# Tuning a nanobody's loops against a viral protein

The target is a viral large polyvalent protein-associated domain-containing protein.

Target sequence: MTYIQEVIATRPADHEFKYMLLSRMKSDCEFFLGYGNRSESRLWAGSVDEQIESMKALFESFETKPEWITMQMIEKYETDMKAE

Starting nanobody, numbered sequentially: EVQLVESGGGVVQPGGSLRLSCAASGFTFSDYALYWYRQAAGIERELIASIILERTTKYVDSVKGRFTISRDNSENTMYLQMNSLRAEDTGLYYCAAENIPNIPLNSVEPDYWGQGTLVTVSS

Predicted complex (target, then binder):
């Protein structure tokens, strides 16, 4: 079981924790693409693939999606972070 | 004010068991990953067990199968069940806590530390 799968399974209604975590992961993506010079060291999930997979899963687990992020934004992060 | 207070240390014979507790206050306990460290005389403090959420646990090889880390979020308490104790388990045992969203998942950089509880394993 991945850590995100455990969050979804054990804290489905803990919206504040889930928002805080998704917000941190979004900021990680922006750092990676900007000042972080594409280093995976700050990514919460440890790699680009795991970060994107985790963000998608966590986003989908919200019954009411956060207003500050969309699946399209996550897909753009995926494209930009995987490009060379 | 954040506090982590260990208890349950003592003197035990080889092969015996002890249960350590770490009582926490001053932070949202369920948002923190929790750790046990130990320090023997003349050796650097070493991480021996971690519990990130409710089920995700890790152990160093020397304690696998003998020690069990657990947490009770309703009691703001973490535990270490130590079985089949050996002389090399003697040392000062510390609990530590780290905010889960703040630090990358595979990194261990505790925000808070307890004062330690002494475990002595002797014949």
């Amino acid at each position: 079981m991945t850590y995100i799968q455990e969050v979804i399974a054990t804290r489905p209604a803990d919206h504040e924790f889930k928002y805080m975590l998704l917000s941190r992961m979004k900021s990680d993506c922006e750092f990676f693409l900007g000042y972080g010079n594409r280093s995976e060291s700050r990514l919460w999930a440890g790699s680009v693939d795991e970060q994107i997979e985790s963000m998608k899963a966590l986003f989908e687990s919200f019954e009411t999606k956060p207003e500050w992020i969309t699946m399209q934004m996550i897909e753009k992060y995926e494209t930009d972070m995987k490009a060379e | 004010e954040v506090q982590l207070v260990e208890s349950g240390g003592g003197v035990v014979q080889p092969g015996g068991s002890l249960r350590l507790s770490c009582a926490a206050s001053g932070f949202t306990f369920s948002d923190y990953a929790l750790y046990w460290y130990r320090q023997a005389a003349g050796i650097e403090r070493e991480l021996i067990a971690s519990i990130i959420l409710e089920r995700t646990t890790k152990y160093v090889d020397s304690v696998k199968g003998r020690f069990t880390i657990s947490r009770d979020n309703s009691e703001n308490t973490m535990y270490l069940q130590m079985n089949s104790l050996r002389a090399e388990d003697t040392g000062l045992y510390y609990c530590a806590a780290e905010n889960i969203p703040n630090i990358p998942l595979n990194s261990v950089e505790p925000d808070y530390w307890g004062q330690g509880t002494l475990v002595t394993v002797s014949s």

Every structure and outcome here reflects a computed view of the interface rather than a laboratory measurement.

## Round 1: S30N and E54Y

The S30N and E54Y variant is assessed first, and its predicted binding is far weaker than that of the starting design, which remains the incumbent. Originally, Ser30 in CDR1 and Glu54 in CDR2 make backbone hydrogen bonds with target Arg11 and Glu6, respectively. The variant has no reliable pose, and this round cannot separate the two replacements.

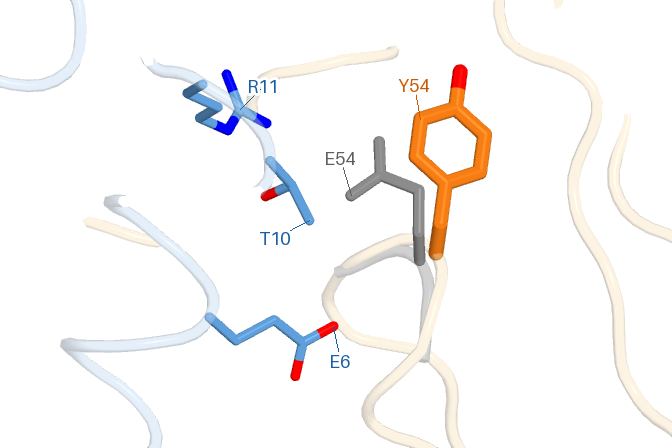
E54Y beside target Glu6, Thr10 and Arg11, with the old side chain gray, the new one orange and target residues blue. Only one of the repeated predictions is pictured each time, with dashes for its possible hydrogen bonds; the text goes by what most predictions agree on, which may be fewer bonds.

## Round 2: D31V and R55N

With D31V and R55N, the modelled grip on the target loosens. Binder Asp31 forms a salt bridge with target Arg11 and rests against Phe17, while binder Arg55 lies against target Glu6. Both replacements remove a charge, but the new contacts are uncertain and either could be responsible.

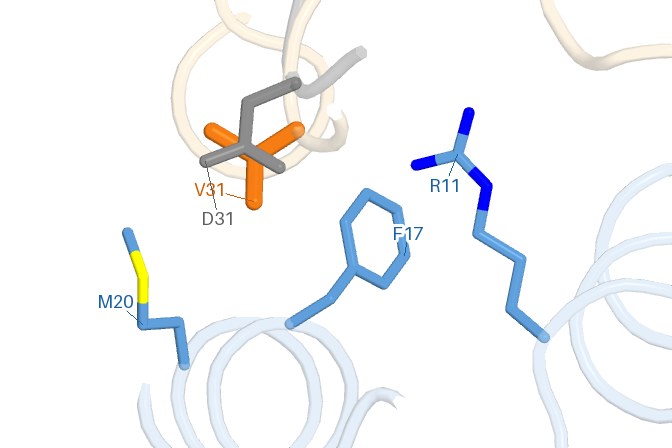
D31V with target Arg11, Phe17 and Met20.

## Round 3: R55H

If R55H is introduced, the predicted verdict is impaired binding. Arg55 in CDR2 both packs against and shares a backbone hydrogen bond with target Glu6. The histidine variant cannot be placed confidently, but a long, positive side chain may suit this acidic spot better than a short, mostly neutral ring.

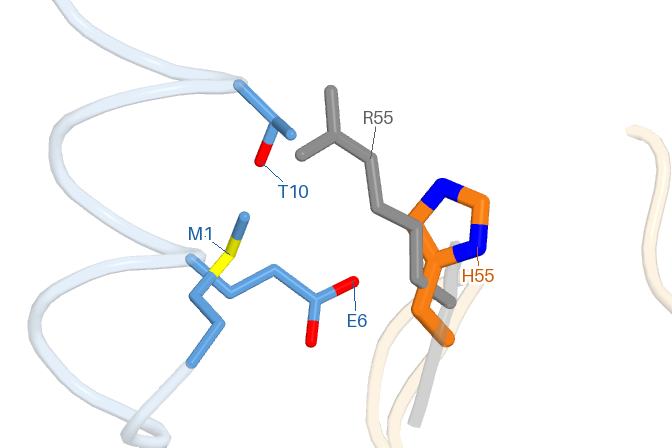
R55H with target Met1, Glu6 and Thr10.

## Round 4: E54R

Compared with the incumbent, the binder carrying E54R shows a large loss of predicted affinity. Binder Glu54 sits close to target Glu6, so reversing its charge might seem helpful, yet no dependable pose emerges. Target Arg11 is also nearby and may repel an incoming arginine.

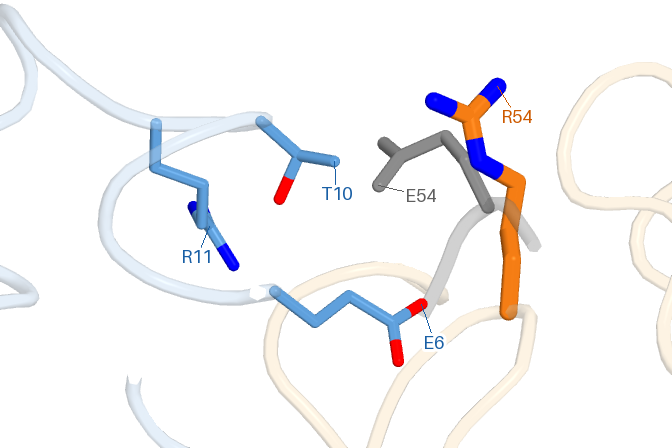
E54R with target Glu6, Thr10 and Arg11.

## Round 5: L53Y

The L53Y variant is next, and its computed binding is much weaker than the incumbent's. Leu53 in CDR2 nestles against Glu6 and Val7 on a target helix. Tyrosine's contacts are unresolved, but its larger ring may not fit that space.

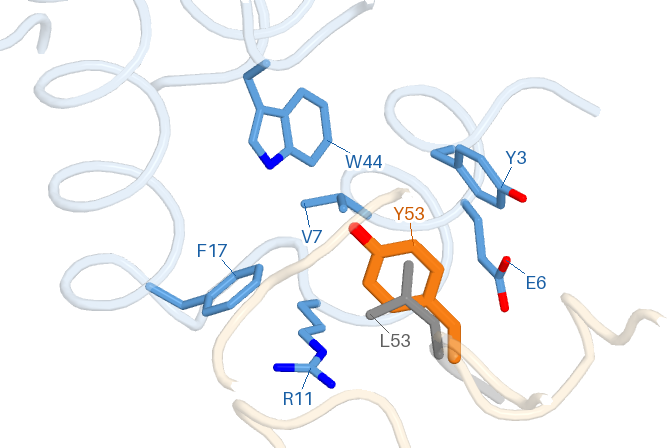
L53Y overlaid on the incumbent's pose, near target Tyr3, Glu6, Val7 and Phe17.

## Round 6: E54Q

The predicted grip of the E54Q variant loosens sharply. Glutamine keeps roughly the shape of binder Glu54 while removing the like charge beside target Glu6, yet the complex becomes uncertain. This suggests that the negative charge itself is useful.

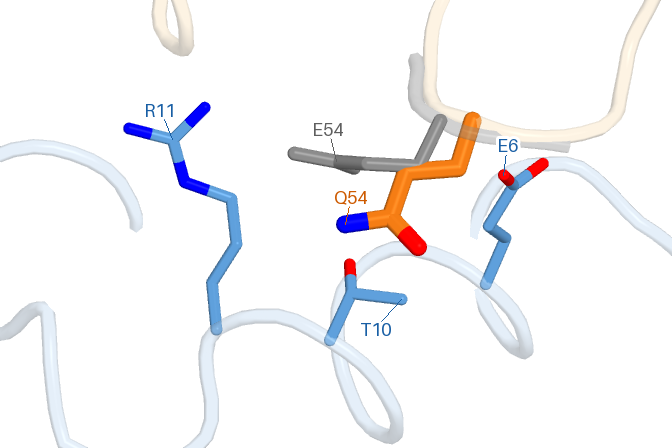
E54Q with target Glu6, Thr10 and Arg11.

## Round 7: S30D and P104I

If S30D and P104I are introduced together, binding is expected to suffer. Binder Ser30 has its backbone hydrogen bond with target Arg11, and Pro104 in CDR3 leans on target Arg42. With no trustworthy pose, the added charge and the lost proline ring both remain possible causes.

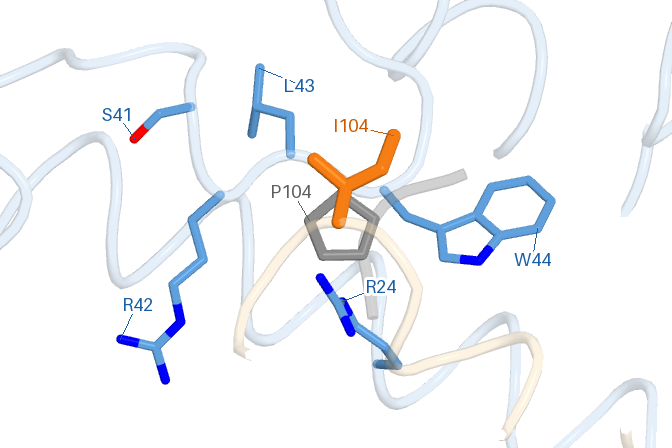
P104I overlaid on the incumbent's pose, near target Arg24, Ser41 and Arg42.

## Round 8: T56A

Relative to the incumbent, the T56A binder loses predicted affinity. Thr56 in CDR2 touches target Tyr3 and hydrogen-bonds to Glu6. The variant's placement is unclear, but alanine lacks both the hydroxyl and the bulk that probably support those contacts.

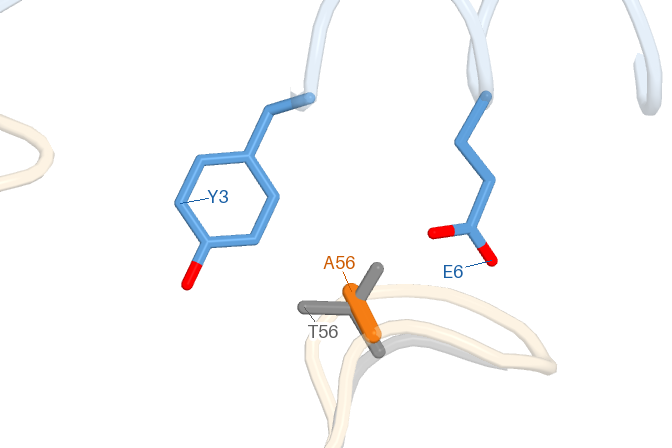
T56A with target Tyr3 and Glu6.

## Round 9: P104E and L105A

Here the variant carries P104E and L105A, and its modelled binding is weaker than the incumbent's. Binder Pro104 meets target Arg42, while binder Leu105 lies against target Tyr3 and Trp44 and pairs with the latter's backbone. Alanine offers less hydrophobic surface, but without a settled pose or separate tests, glutamate could equally be responsible.

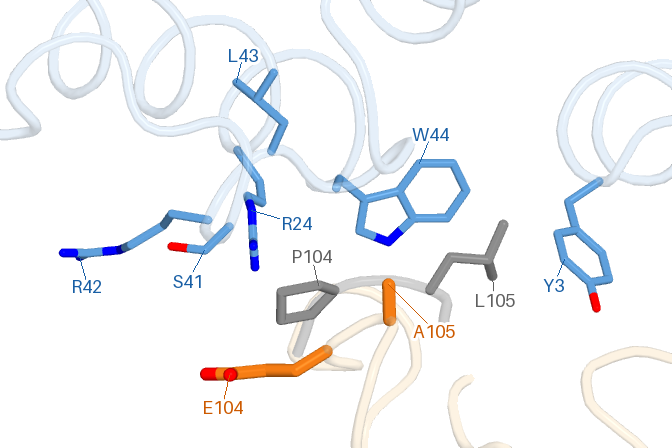
P104E and L105A overlaid on the incumbent's pose, near target Tyr3, Arg42 and Trp44.

## Round 10: P104W and N106F

With P104W and N106F, the computed grip slackens. Tryptophan replaces the compact proline beside target Arg42, and phenylalanine replaces binder Asn106, which has no consistent target contact. The added aromatic surface yields no convincing pose, so contacts cannot explain the loss.

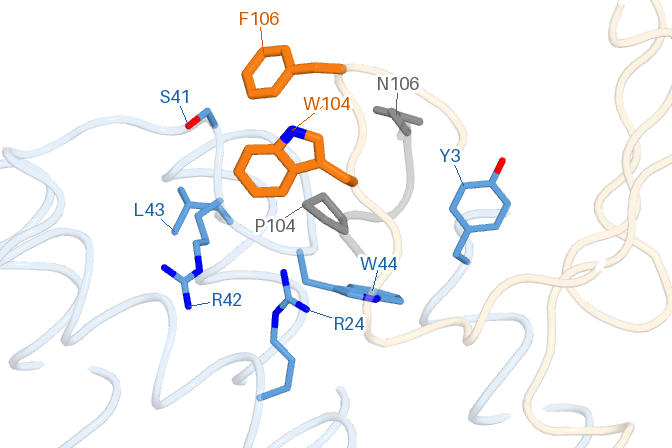
P104W and N106F overlaid on the incumbent's pose, near target Tyr3, Arg42 and Trp44.

## Round 11: I100L

If I100L is introduced, the prediction is severely impaired binding. Ile100 in CDR3 presses on target Phe17 and makes a backbone hydrogen bond with Trp44. Leucine is the same size but leaves the pose in doubt, suggesting that branching next to the backbone matters here.

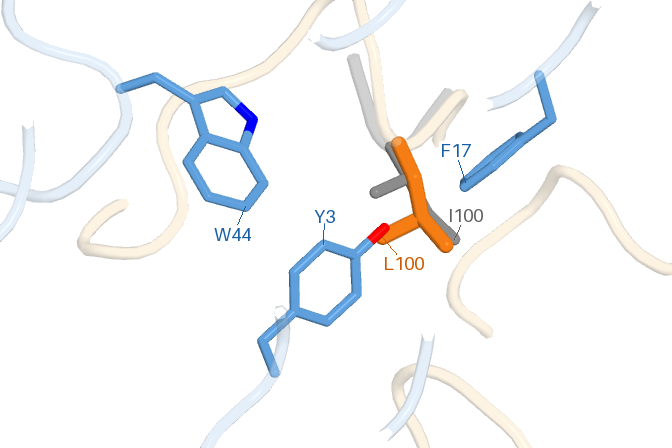
I100L with target Tyr3, Phe17 and Trp44.

## Round 12: E54Y

Against the incumbent, the binder carrying E54Y alone shows a steep drop in predicted affinity, so this replacement is enough to account for round 1. Its contacts near target Glu6 cannot be established. Tyrosine, arginine and glutamine all remove the binder's carboxylate, a plausible shared cause.

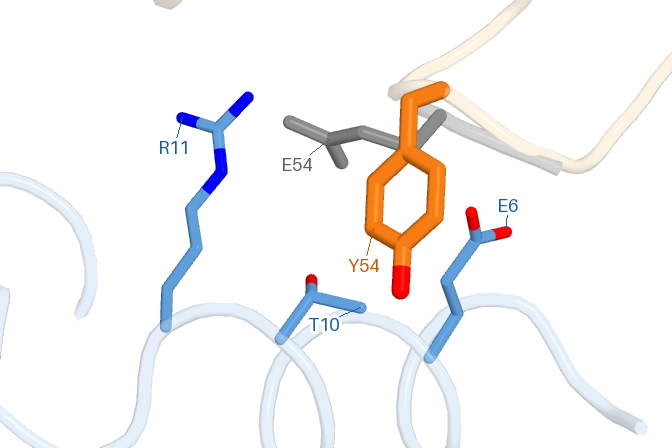
E54Y overlaid on the incumbent's pose, near target Glu6, Thr10 and Arg11.

## Round 13: D31N and P104I

The variant assessed here combines D31N and P104I, and its predicted binding is stronger, making it the new incumbent. Binder Asn31 still touches target Phe17, giving up the Arg11 salt bridge but also the like charge near target Asp14. Binder Ile104 only grazes target Arg24 and Ser41.

Elsewhere, binder Glu54 gains a salt bridge with target Arg11, and a backbone hydrogen bond with target Arg24 shifts from binder Asn102 to Ile103. Binder Leu105 loses its contact with target Tyr3 and its backbone pairing with Trp44. Relieved repulsion may contribute to the gain, but neither replacement is tested alone.

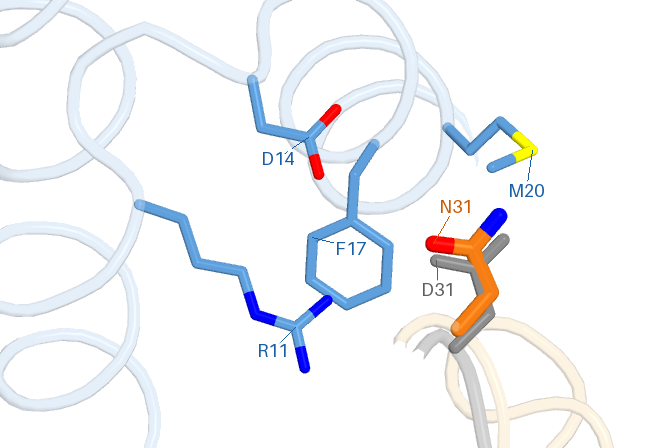
D31N with target Arg11, Asp14, Phe17 and Met20.

## Round 14: P101V

The modelled grip of the P101V variant tightens, and the replacement is carried forward. Pro101 in CDR3 contacts target Phe17 and Met20 and has a backbone hydrogen bond with Arg24. Valine keeps these and also packs against target Leu21 and Arg24, probably covering this largely hydrophobic helix face more fully.

Binder Arg55 also reaches target Thr10, and binder Thr56 adds a backbone hydrogen bond with target Glu6. Binder Asn31 and Ile100 lose packing against target Phe17 and Trp44, respectively.

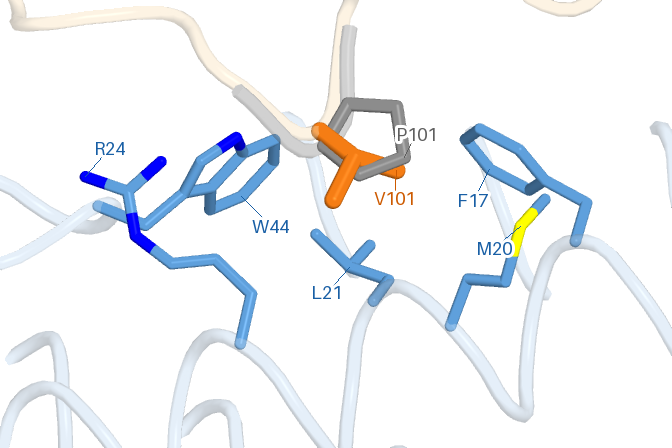
P101V with target Phe17, Met20, Leu21 and Arg24.

## Round 15: I103M

If I103M is added, the computed verdict is improved binding, and this variant becomes the incumbent. Binder residue 103 makes the same backbone hydrogen bond with target Arg24 before and after. However, binder Leu105 regains its packing against target Tyr3 and its backbone pairing with Trp44. The benefit may be indirect, with flexible methionine letting CDR3 settle.

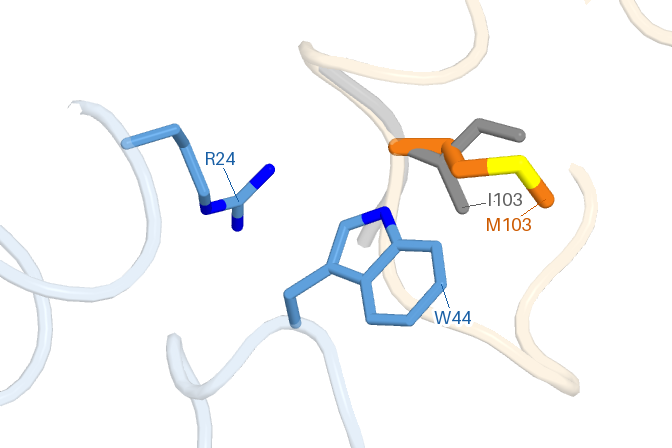
I103M with target Arg24 and Trp44.

## Round 16: R55K

Compared with the incumbent, the R55K binder shows essentially no change in predicted affinity, so arginine stays. Lysine preserves the backbone hydrogen bond with target Glu6 and the packing against Glu6 and Thr10. Either long, positive side chain appears to serve.

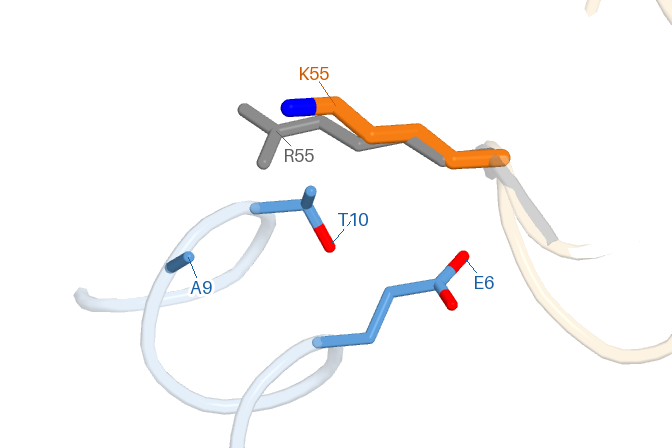
R55K with target Glu6, Ala9 and Thr10.

## Round 17: I104Q

For the I104Q variant, modelled binding is on par with that of the incumbent, which is retained. Isoleucine and glutamine both rest against Arg42 in a target loop, suggesting that this contact does not require a hydrophobic side chain.

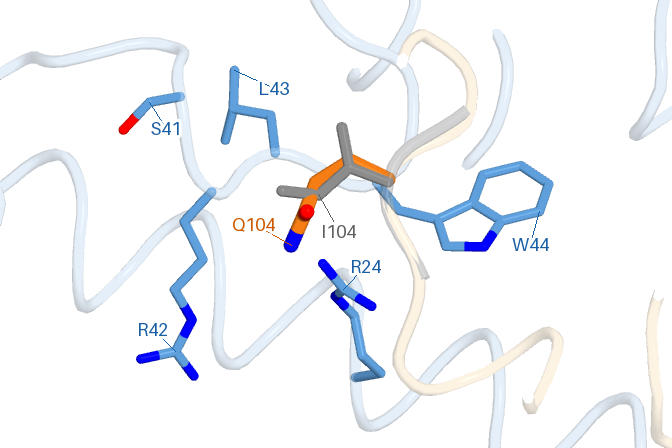
I104Q with target Arg24, Ser41 and Arg42.

## Round 18: I100V

The predicted grip of the I100V variant loosens, so isoleucine stays. Valine keeps the contact with target Phe17 and the backbone hydrogen bond with Trp44, and binder Asn31 touches target Phe17 again. These contacts do not explain the loss, though the smaller valine may fill the space less well.

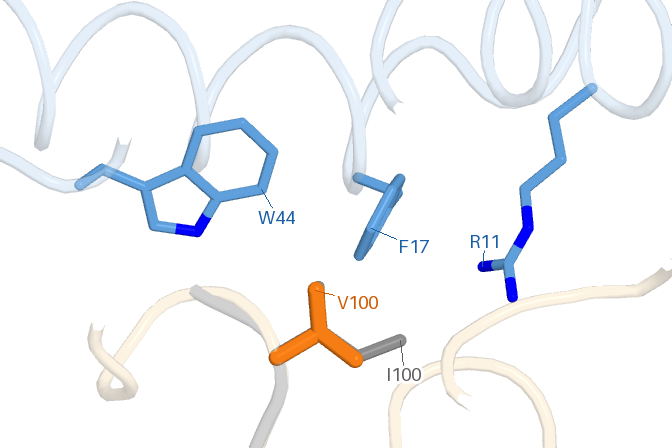
I100V with target Arg11, Phe17 and Trp44.

## What this target wants from a binder

The best design carries D31N, P101V, I103M and P104I, and its predicted binding is far stronger than the starting design's.

Final sequence: EVQLVESGGGVVQPGGSLRLSCAASGFTFSNYALYWYRQAAGIERELIASIILERTTKYVDSVKGRFTISRDNSENTMYLQMNSLRAEDTGLYYCAAENIVNMILNSVEPDYWGQGTLVTVSS

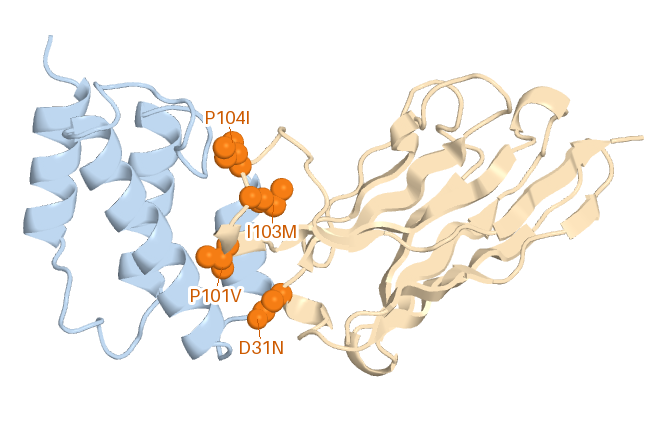
The final complex, with the target pale blue, the binder pale orange and side chains that differ from the start as orange spheres.

The predictions favor an interface carried mainly by two binder loops. CDR2 lies along the target helix bearing Tyr3, Glu6, Val7 and Thr10. It does best with leucine at 53, glutamate at 54 despite the neighboring like charge, arginine or lysine at 55, and threonine at 56.

In CDR3, they favor isoleucine at 100 and valine at 101 against the target's hydrophobic patch around Phe17, methionine at 103, and leucine at 105 against target Tyr3 and Trp44. Backbone hydrogen bonds with target Arg24 and Trp44 accompany this packing. Binder position 104 accepts isoleucine or glutamine, while Asn31 is supported only as part of a pair.

The predictions argue against removing the binder's charge at 54, putting tyrosine at 53, shortening the side chains at 55 or 56, and exchanging Ile100 even for leucine or valine.